Side-chain replacements in an antibody Fv designed against a TfoX N-terminal domain-containing protein

Target, TfoX N-terminal domain-containing protein: MATSKEGKDFILEQTSLLDCVTARPMMGEYLLYNDGLLFGGIYDERLLVKIVPENEKYNMEEVIPYKGAKPMYHLEETWNRELVRDIILDTCKGLPINTKK

Starting Fv, numbered sequentially along each chain: VH: EVQLVESGAEVKKPGSSVKVSCKASGLTYDVDIAHWVRQAPGQGLEWMGGINVNEGSTYYAQKFQGRVTITADESTSTAYMELSSLRSEDTAVYYCARTRPKEGYGKLVWGQGTTVTVSS VL: QSALTQPASVSGSLGQSVTISCTGTSSDIGDSNSVSWYQQHPGKAPNLMIYEDERASGVSNRFSGSKSGNTASLTISGLQAEDEADYYCSSFISMLVLVFGGGTKLTVL

Predicted starting complex, target first:
């Protein structure tokens, strides 16, 4: 199970309505940040976002991104860039702001 | 630049518990993974479990399921491993090994080890 | 029992090369599993030598790592006395899950 560079590049293209989405490689998969805030990742070629109350309204499927992990939401409709933007922004709203370290 | 300090050596009686700590200094982490690995005298390295310090997600080796509890305090960058119902065969050096974000998350840094001796 | 299989011991003379193998199942050592090699001298914590095919900072270019199929290999060329130690392979099954080989004692003759 892994995410190819091509799969990562494709998913990043689908986030293009946001200016500051970046990917960082992690053990064959990718971590995804919006303006430095970790909101999700790319696992086995799938765009996954952290579960927060603000993104429950999108009715996404819960999946386990890797062995031992907590569930994340699978954003399946990656072709819909406006939806991708809205989900990422709502996900980030529900996450704590890192003010330490 | 990244330094891990484990708590001091412990001498325990059978049936008791031990809790070992592993504090990281000089770190700024987006993802902070800590692994606990032990080594009995003359034996190999044995993985016990891991924790995502940021999320609290844990996974334990089947051998230790039910006896090991791994926790973390994100605010102090400290991971903990507690092993209960100790037996003489739990006598070992207990290492923590943690992610190193600037150089790659798979390049672990190791603590100095904590010796735990279980004897009657 | 170790999830990864290593020879219990390997020996070589000063200046020679040795290779230590590490074999697992396809789920333990496959395309998406990152394999690492650690050196451990007596009484010391393990020290990272190789992550995949990349040497850790400060590690001599005499050490190299490779992987083919379900077998990872550590090769040490130009053996020196200080290379005498125990060597462990490990594999990341996930970010939270590691497996280790049983270790190989390298003796320099």
């Amino acid at each position: 199970m892994a995410t190819s560079k091509e799969g990562k590049d494709f998913i990043l293209e689908q986030t293009s309505l946001l200016d500051c989405v970046t990917a960082r490689p992690m053990m064959g998969e990718y971590l995804l940040y919006n303006d430095g805030l970790l909101f999700g990742g790319i696992y086995d070629e799938r765009l996954l976002v952290k579960i927060v109350p603000e993104n429950e309204k999108y009715n996404m499927e819960e999946v386990i991104p890797y062995k031992g992990a907590k569930p994340m939401y699978h954003l399946e409709e990656t072709w819909n860039r406006e939806l991708v933007r809205d989900i990422i922004l709502d996900t980030c709203k529900g996450l704590p702001i890192n003010t330490k370290k | 630049e990244v330094q891990l300090v484990e708590s001091g050596a412990e001498v325990k009686k059978p049936g008791s518990s031990v809790k070992v700590s592993c504090k990281a200094s000089g770190l700024t982490y987006d993802v902070d993974i800590a692994h606990w690995v032990r080594q009995a005298p003359g034996q190999g390295l044995e993985w016990m479990g891991g924790i995502n310090v940021n999320e609290g997600s844990t996974y334990y080796a089947q051998k230790f399921q039910g006896r090991v509890t791994i926790t973390a305090d994100e605010s102090t960058s400290t991971a903990y491993m507690e092993l209960s119902s100790l037996r003489s065969e739990d006598t070992a050096v207990y290492y923590c090994a943690r992610t190193r974000p600037k150089e790659g998350y798979g390049k672990l840094v190791w603590g100095q080890g904590t010796t735990v001796t279980v004897s009657s | 029992q170790s999830a990864l299989t290593q020879p219990a011991s390997v020996s070589g003379s000063l200046g020679q090369s040795v290779t230590i193998s590490c074999t697992g199942t396809s789920s333990d050592i496959g395309d998406s599993n990152s394999v690492s090699w650690y050196q451990q001298h007596p009484g010391k914590a393990p020290n990272l030598m190789i992550y995949e095919d990349e040497r850790a900072s400060g590690v001599s270019n005499r050490f190299s790592g490779s992987k083919s199929g379900n077998t990872a290999s550590l090769t040490i060329s130009g053996l020196q006395a200080e290379d005498e130690a125990d060597y462990y392979c490990s594999s990341f099954i996930s970010m939270l899950v590691l497996v280790f080989g049983g270790g190989t004692k390298l003796t320099v003759l």

All structures and outcomes described here are computed predictions, and none has been measured.

Variant 1. Replacing S with N at light position 94 is annotated as reducing predicted affinity. The serine, in CDR-L3, lies against target Y66 and K67 and hydrogen bonds to the K67 backbone. The longer amide may fit this spacing poorly, but the variant cannot be placed reliably, so its contacts are unknown. The starting design remains the running best.

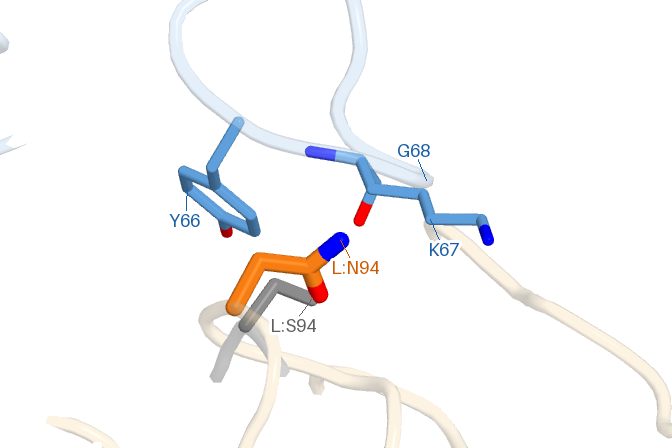
Light S94 (gray) to N (orange), overlaid on the earlier pose, with target Y66, K67 and G68 in blue. Dashes in these pictures mark polar contacts in a single prediction; the text follows the consensus of the predictions, so the two can differ.

Variant 2. In the calculation, F to Y at light position 92 appears to be neutral. Both rings rest on target M27 from CDR-L3, which suggests that the ring supplies the contact and the hydroxyl adds little. The phenylalanine stays.

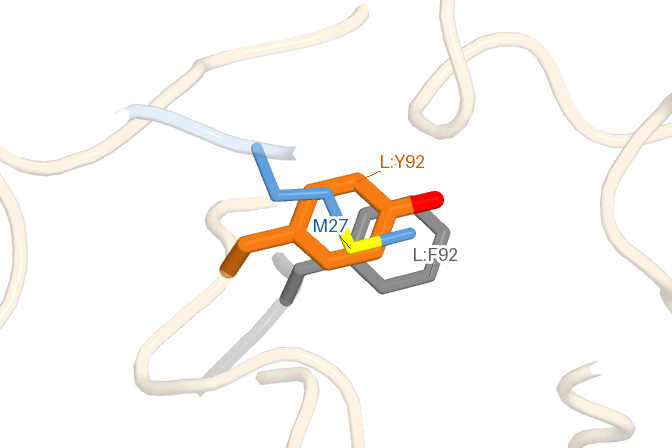
Light F92 to Y, with target M27.

Variant 3. D to R at light position 31, together with M to F at light position 95, likely makes the Fv a tighter binder than the running best, as modelled. In CDR-L1, the aspartate has no stable contact and the arginine only grazes target M1. In CDR-L3, phenylalanine keeps the methionine's contacts with target M26, M27, Y43 and Y66 and adds E29. Light S32 loses target M1, and light V97 loses target K67. A rigid ring plausibly fills this methionine- and tyrosine-lined surface better, although the pairing does not separate the two effects. Both replacements are carried forward.

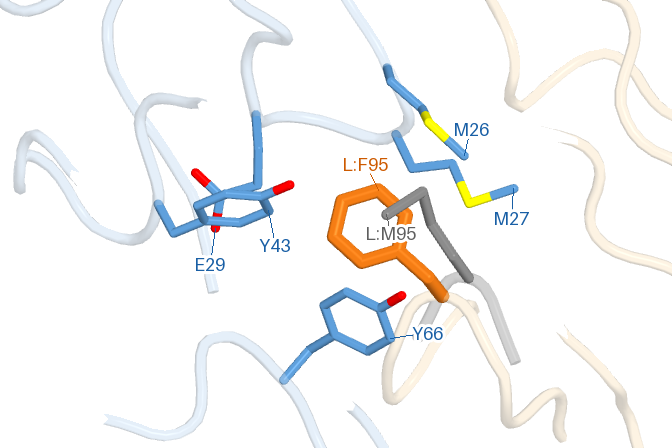
Light M95 to F, with target M26, M27, E29, Y43 and Y66.

Variant 4. Computed against the running best, I to W at light position 93 is negative for binding. The isoleucine only brushes target K67, and the variant yields no dependable pose. The bulky indole may disturb CDR-L3, where the residues on either side meet the target. It is not kept.

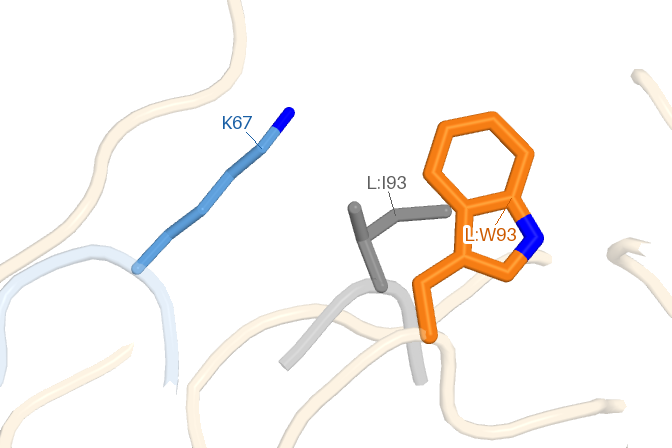
Light I93 to W, with target K67.

Variant 5. When K to T at heavy position 107 is introduced into the running best, predicted binding improves. Neither residue makes a lasting target contact, but their CDR-H3 neighbors rearrange: heavy R100 gains a backbone hydrogen bond with target R24, and heavy Y105 moves from target M26 and L31 to P25. Light S32 also reaches target S4, while heavy E55 loses its backbone hydrogen bond with target K70. The benefit is probably indirect, through the shape of the loop. Threonine is carried forward.

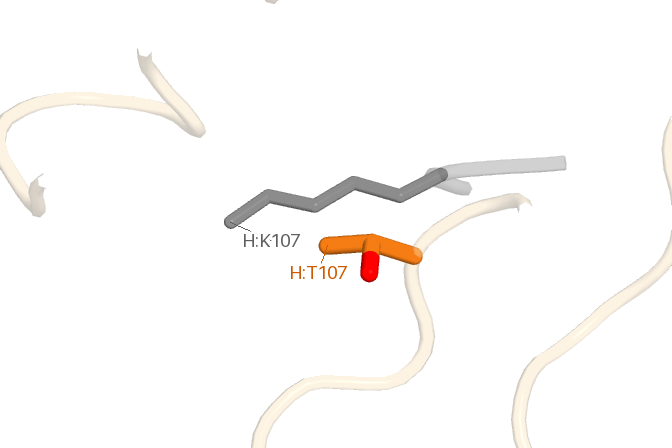
Heavy K107 to T, with no target residue near enough to draw.

Variant 6. Y to R at heavy position 59 is expected to leave the Fv less able to bind the target. The CDR-H2 tyrosine lies along target K67, whereas arginine finds no stable partner. Heavy D30 also shifts its packing from target Y33 to L38. An aromatic face can cover a lysine's hydrocarbon stem, while a second positive charge may be repelled. The tyrosine stays.

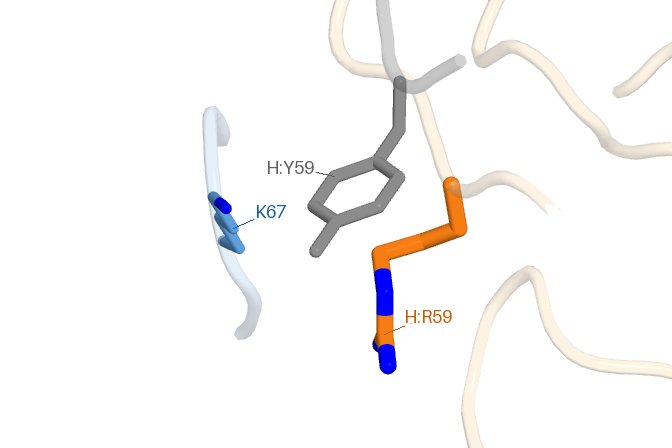
Heavy Y59 to R, with target K67.

Variant 7. D to P at heavy position 30, with E to I at light position 54, is annotated as strongly reducing predicted affinity. The CDR-H1 aspartate forms a salt bridge with target R24 and a hydrogen bond with target Y33. Proline's side chain can make neither and instead meets target L38 and K101. Light position 54, in CDR-L2, has no persistent contact either way. Light N33 gains hydrogen bonds to the backbone of target T3 and G28, but heavy T99, heavy R100 and light S32 lose contacts. The missing polar interactions or proline's backbone constraint could explain the decline, though this pair alone cannot assign it. The running best is unchanged.

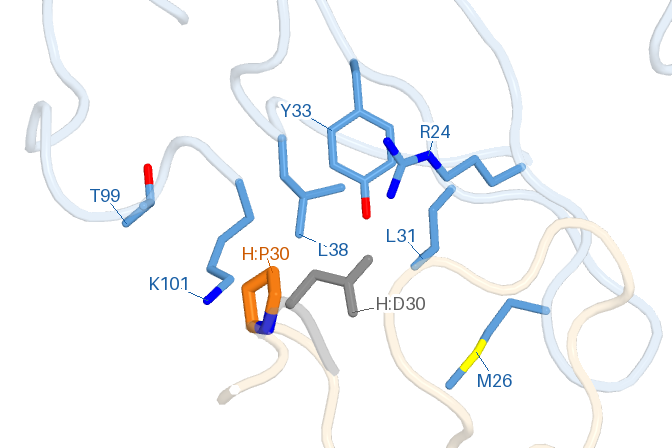
Heavy D30 to P, with target residues including R24, Y33, L38 and K101.

Variant 8. In the calculation, D to I at heavy position 30 with R to K at heavy position 100 appears to compromise binding severely. Isoleucine gives up the polar links to target R24 and Y33 and only skims target L38 and T99 through K101. In CDR-H3, lysine lacks the arginine's backbone hydrogen bond with target R24. The pose shifts, altering CDR-H2 contacts and separating heavy V31 from target L31. Releasing both links to target R24 may unseat this side of the interface. Neither replacement is kept.

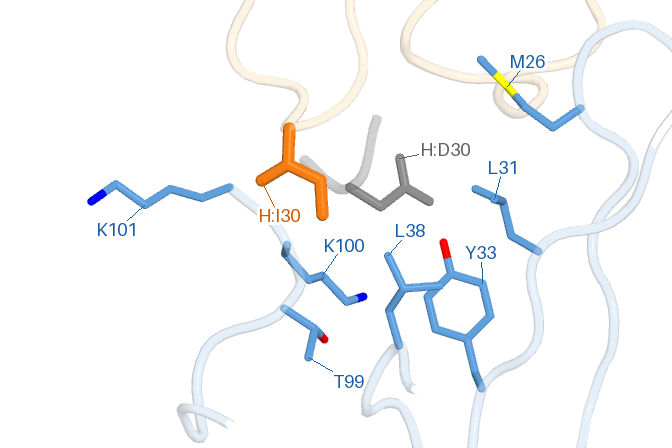
Heavy D30 to I, with target residues including Y33, L38, T99, K100 and K101.

Variant 9. E to I at light position 54, now alone, is predicted to make the Fv a tighter binder than the running best. Neither side chain engages the target steadily, and heavy T99 loses its contact with target M27, so the contacts do not explain the gain. The result does point to the proline as the harmful part of variant 7. Isoleucine is carried forward.

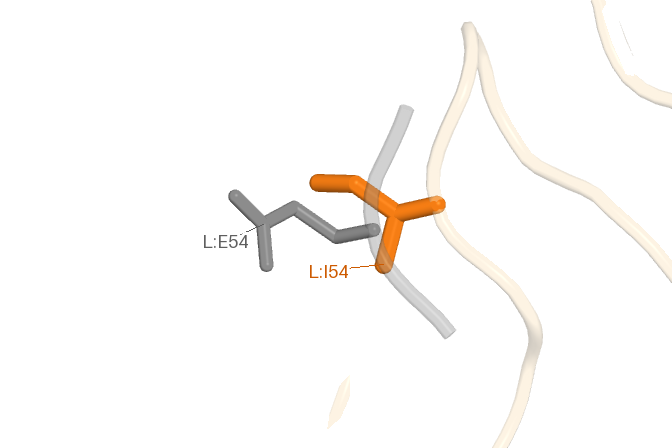
Light E54 to I, with no target residue near enough to draw.

Variant 10. Computed against the running best, N to L at light position 33 with F to I at light position 95 is strongly negative for binding. In CDR-L1, leucine trades the asparagine's faint contact with target M1 and A2 for packing against M27. Isoleucine retains target M26, M27 and Y66 but loses the ring's contacts with E29, L31 and Y43. The Fv shifts, and heavy I33 and light S34 both leave target M27. The smaller, branched isoleucine may underfill its site, and the leucine may displace its neighbors. Both are dropped.

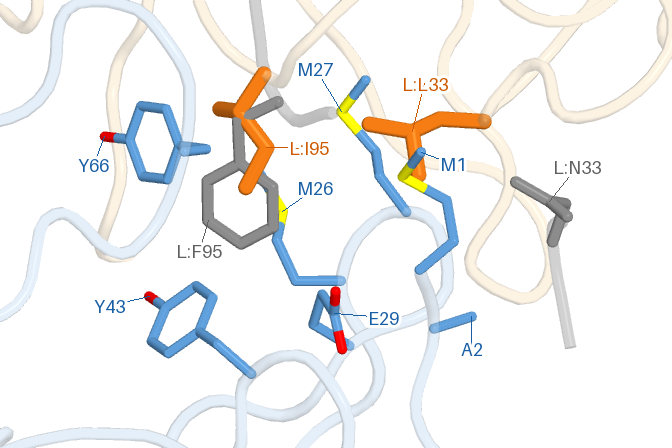
Light N33 to L and F95 to I, with target residues including M1, A2, M27, Y43 and Y66.

Variant 11. When N to W at heavy position 52 and E to Y at heavy position 55 are introduced, predicted binding declines sharply. In the running best, these CDR-H2 residues lightly touch target Y66 and rest against target K70, respectively. The variant has no trustworthy pose, so any explanation is tentative: two large rings may crowd the target loop, and a negative charge beside a lysine is removed. Neither is kept.

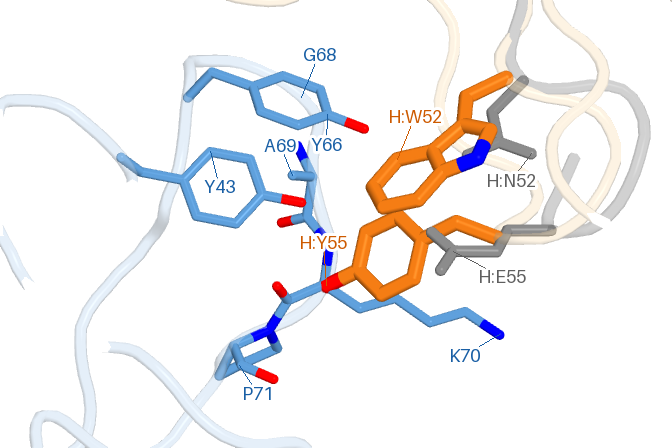
Heavy N52 to W and E55 to Y, overlaid on the earlier pose, with target residues including Y43, Y66 and K70.

Variant 12. S to L at light position 34 is expected to leave the Fv much less able to bind the target. The CDR-L1 serine sits against target M27, which the larger leucine hardly contacts. Heavy T99 and G104 gain contacts with that methionine, but light I93 loses its backbone hydrogen bond with target M1, and light F95 loses target L31. The extra bulk seems to disturb the surrounding fit, so serine stays.

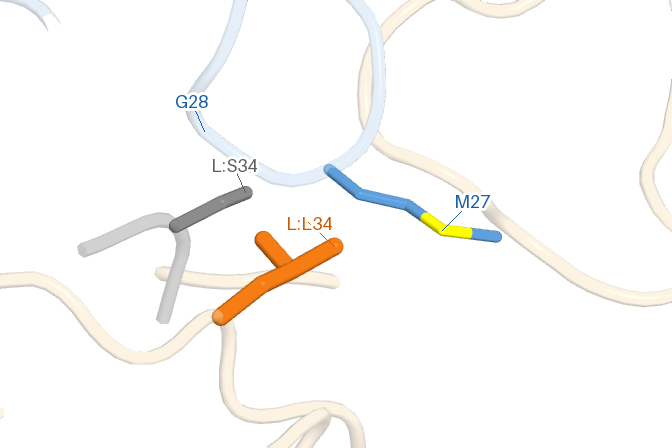
Light S34 to L, with target M27 and G28.

Variant 13. Replacing D with S at heavy position 30 is annotated as reducing predicted affinity. In the model of the current running best, the aspartate only grazes target Y33 and L38, without its earlier salt bridge. Serine forms a hydrogen bond to target Y33, while light S32 loses target A2. The local contacts do not explain the decline. Loss of the negative charge, common to the serine, proline and isoleucine variants, is a possible cause. Aspartate is retained.

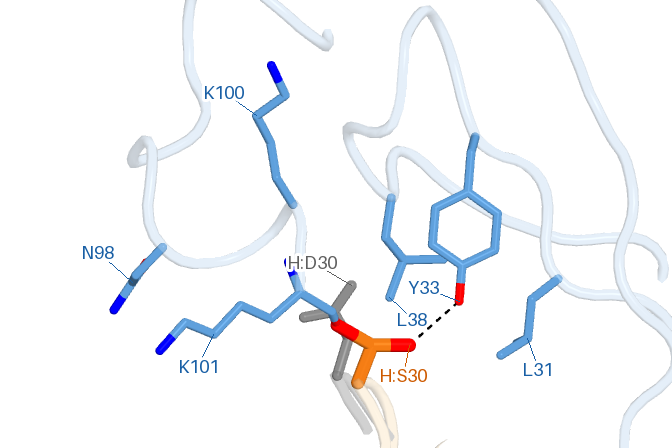
Heavy D30 to S, with target residues including Y33, L38, K100 and K101.

Variant 14. In the calculation, Y to F at heavy position 105 with F to M at light position 95 appears to compromise binding severely. Either CDR-H3 ring lies against target P25. Methionine keeps target M26, M27, Y43 and Y66 but lacks the phenylalanine's contacts with E29 and L31. Heavy V31 leaves target M26 and light S34 leaves target M27, which heavy T99 now touches. Looser packing around these methionines may be responsible, with each replacement's share unresolved. Neither is kept.

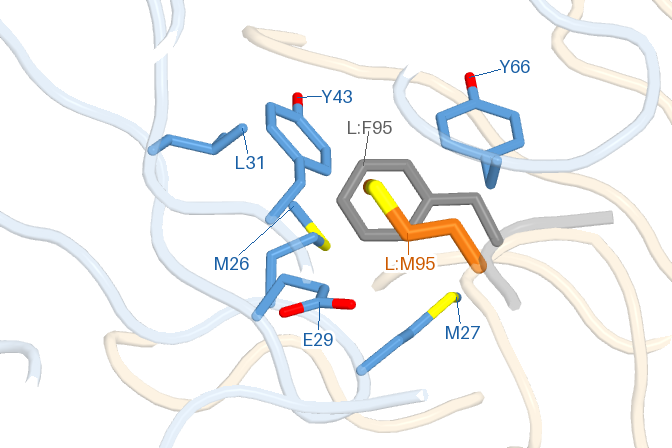
Light F95 to M, with target M26, M27, E29, L31, Y43 and Y66.

Variant 15. F to Y at light position 92 with F to M at light position 95 is predicted to make the Fv a looser binder than the running best. Tyrosine preserves the contact with target M27, while methionine again loses target E29 and L31. Because the tyrosine appears neutral in variant 2, albeit in an earlier background, loss of the ring at light position 95 is the likelier cause. The steeper decline in variant 14 then hints that the heavy Y105 hydroxyl also matters. The running best stands.

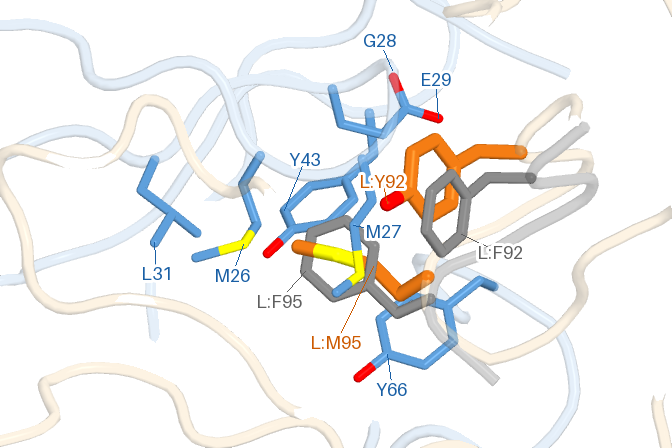
Light F92 to Y and F95 to M, with target residues including M27, E29, L31, Y43 and Y66.

Variant 16. Computed against the running best, G to S at heavy position 106 with I to V at light position 93 is negative for binding. The CDR-H3 glycine skims target P25, M26 and M27, and serine adds a hydrogen bond to the M27 backbone. Valine keeps the isoleucine's backbone hydrogen bond with target M1. These contacts do not account for the loss. Serine may restrict a loop shape that glycine allows, or valine may support CDR-L3 less well. Neither is carried forward.

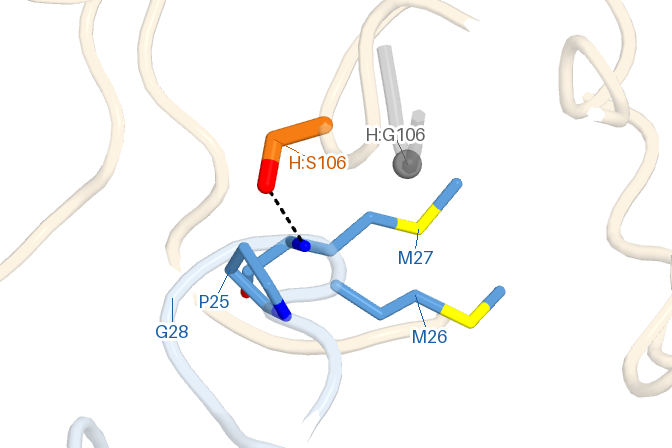
Heavy G106 to S, with target P25, M26, M27 and G28.

The best design overall is variant 9, which carries light R31, I54 and F95 and heavy T107. It is predicted to bind far better than the starting design, and its interface is modelled with moderate confidence.

Final sequence: VH: EVQLVESGAEVKKPGSSVKVSCKASGLTYDVDIAHWVRQAPGQGLEWMGGINVNEGSTYYAQKFQGRVTITADESTSTAYMELSSLRSEDTAVYYCARTRPKEGYGTLVWGQGTTVTVSS VL: QSALTQPASVSGSLGQSVTISCTGTSSDIGRSNSVSWYQQHPGKAPNLMIYEDIRASGVSNRFSGSKSGNTASLTISGLQAEDEADYYCSSFISFLVLVFGGGTKLTVL

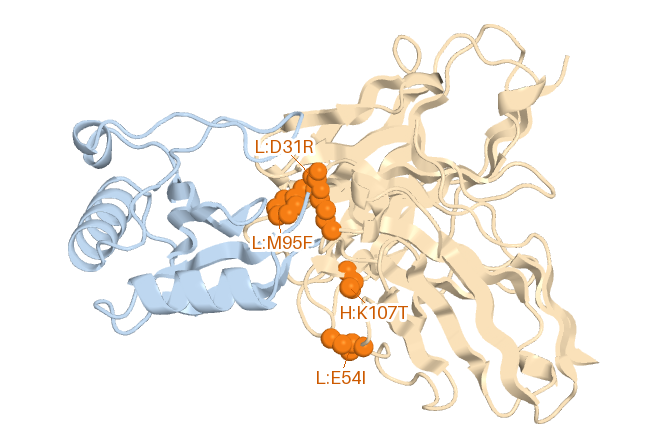
The final complex, with the target in pale blue, the Fv in pale orange and side chains that differ from the start as orange spheres.

The predictions favor a binder that packs closely around target M26 and M27. The clearest preference is for an aromatic ring at light position 95, where phenylalanine spans both methionines and target E29, L31, Y43 and Y66. Designs with methionine or isoleucine there rank lower, though always alongside another replacement. Heavy V31, I33 and T99, a small serine at light position 34 and a ring at light position 92, either F or Y, complete this packing, with heavy Y105 against target P25.

Along target Y66 to K70, the models favor tyrosine over arginine at heavy position 59 and serine over asparagine at light position 94, with heavy E55, heavy S57 and light L96 also in contact. Aspartate is preferred at heavy position 30, even though its contacts vary between models. Away from direct contact, threonine at heavy position 107 and isoleucine at light position 54 are favored over the charged residues they replace. The predictions argue against added bulk at light positions 34 and 93, paired large rings at heavy positions 52 and 55, and relying on a new hydrogen bond as evidence of tighter binding.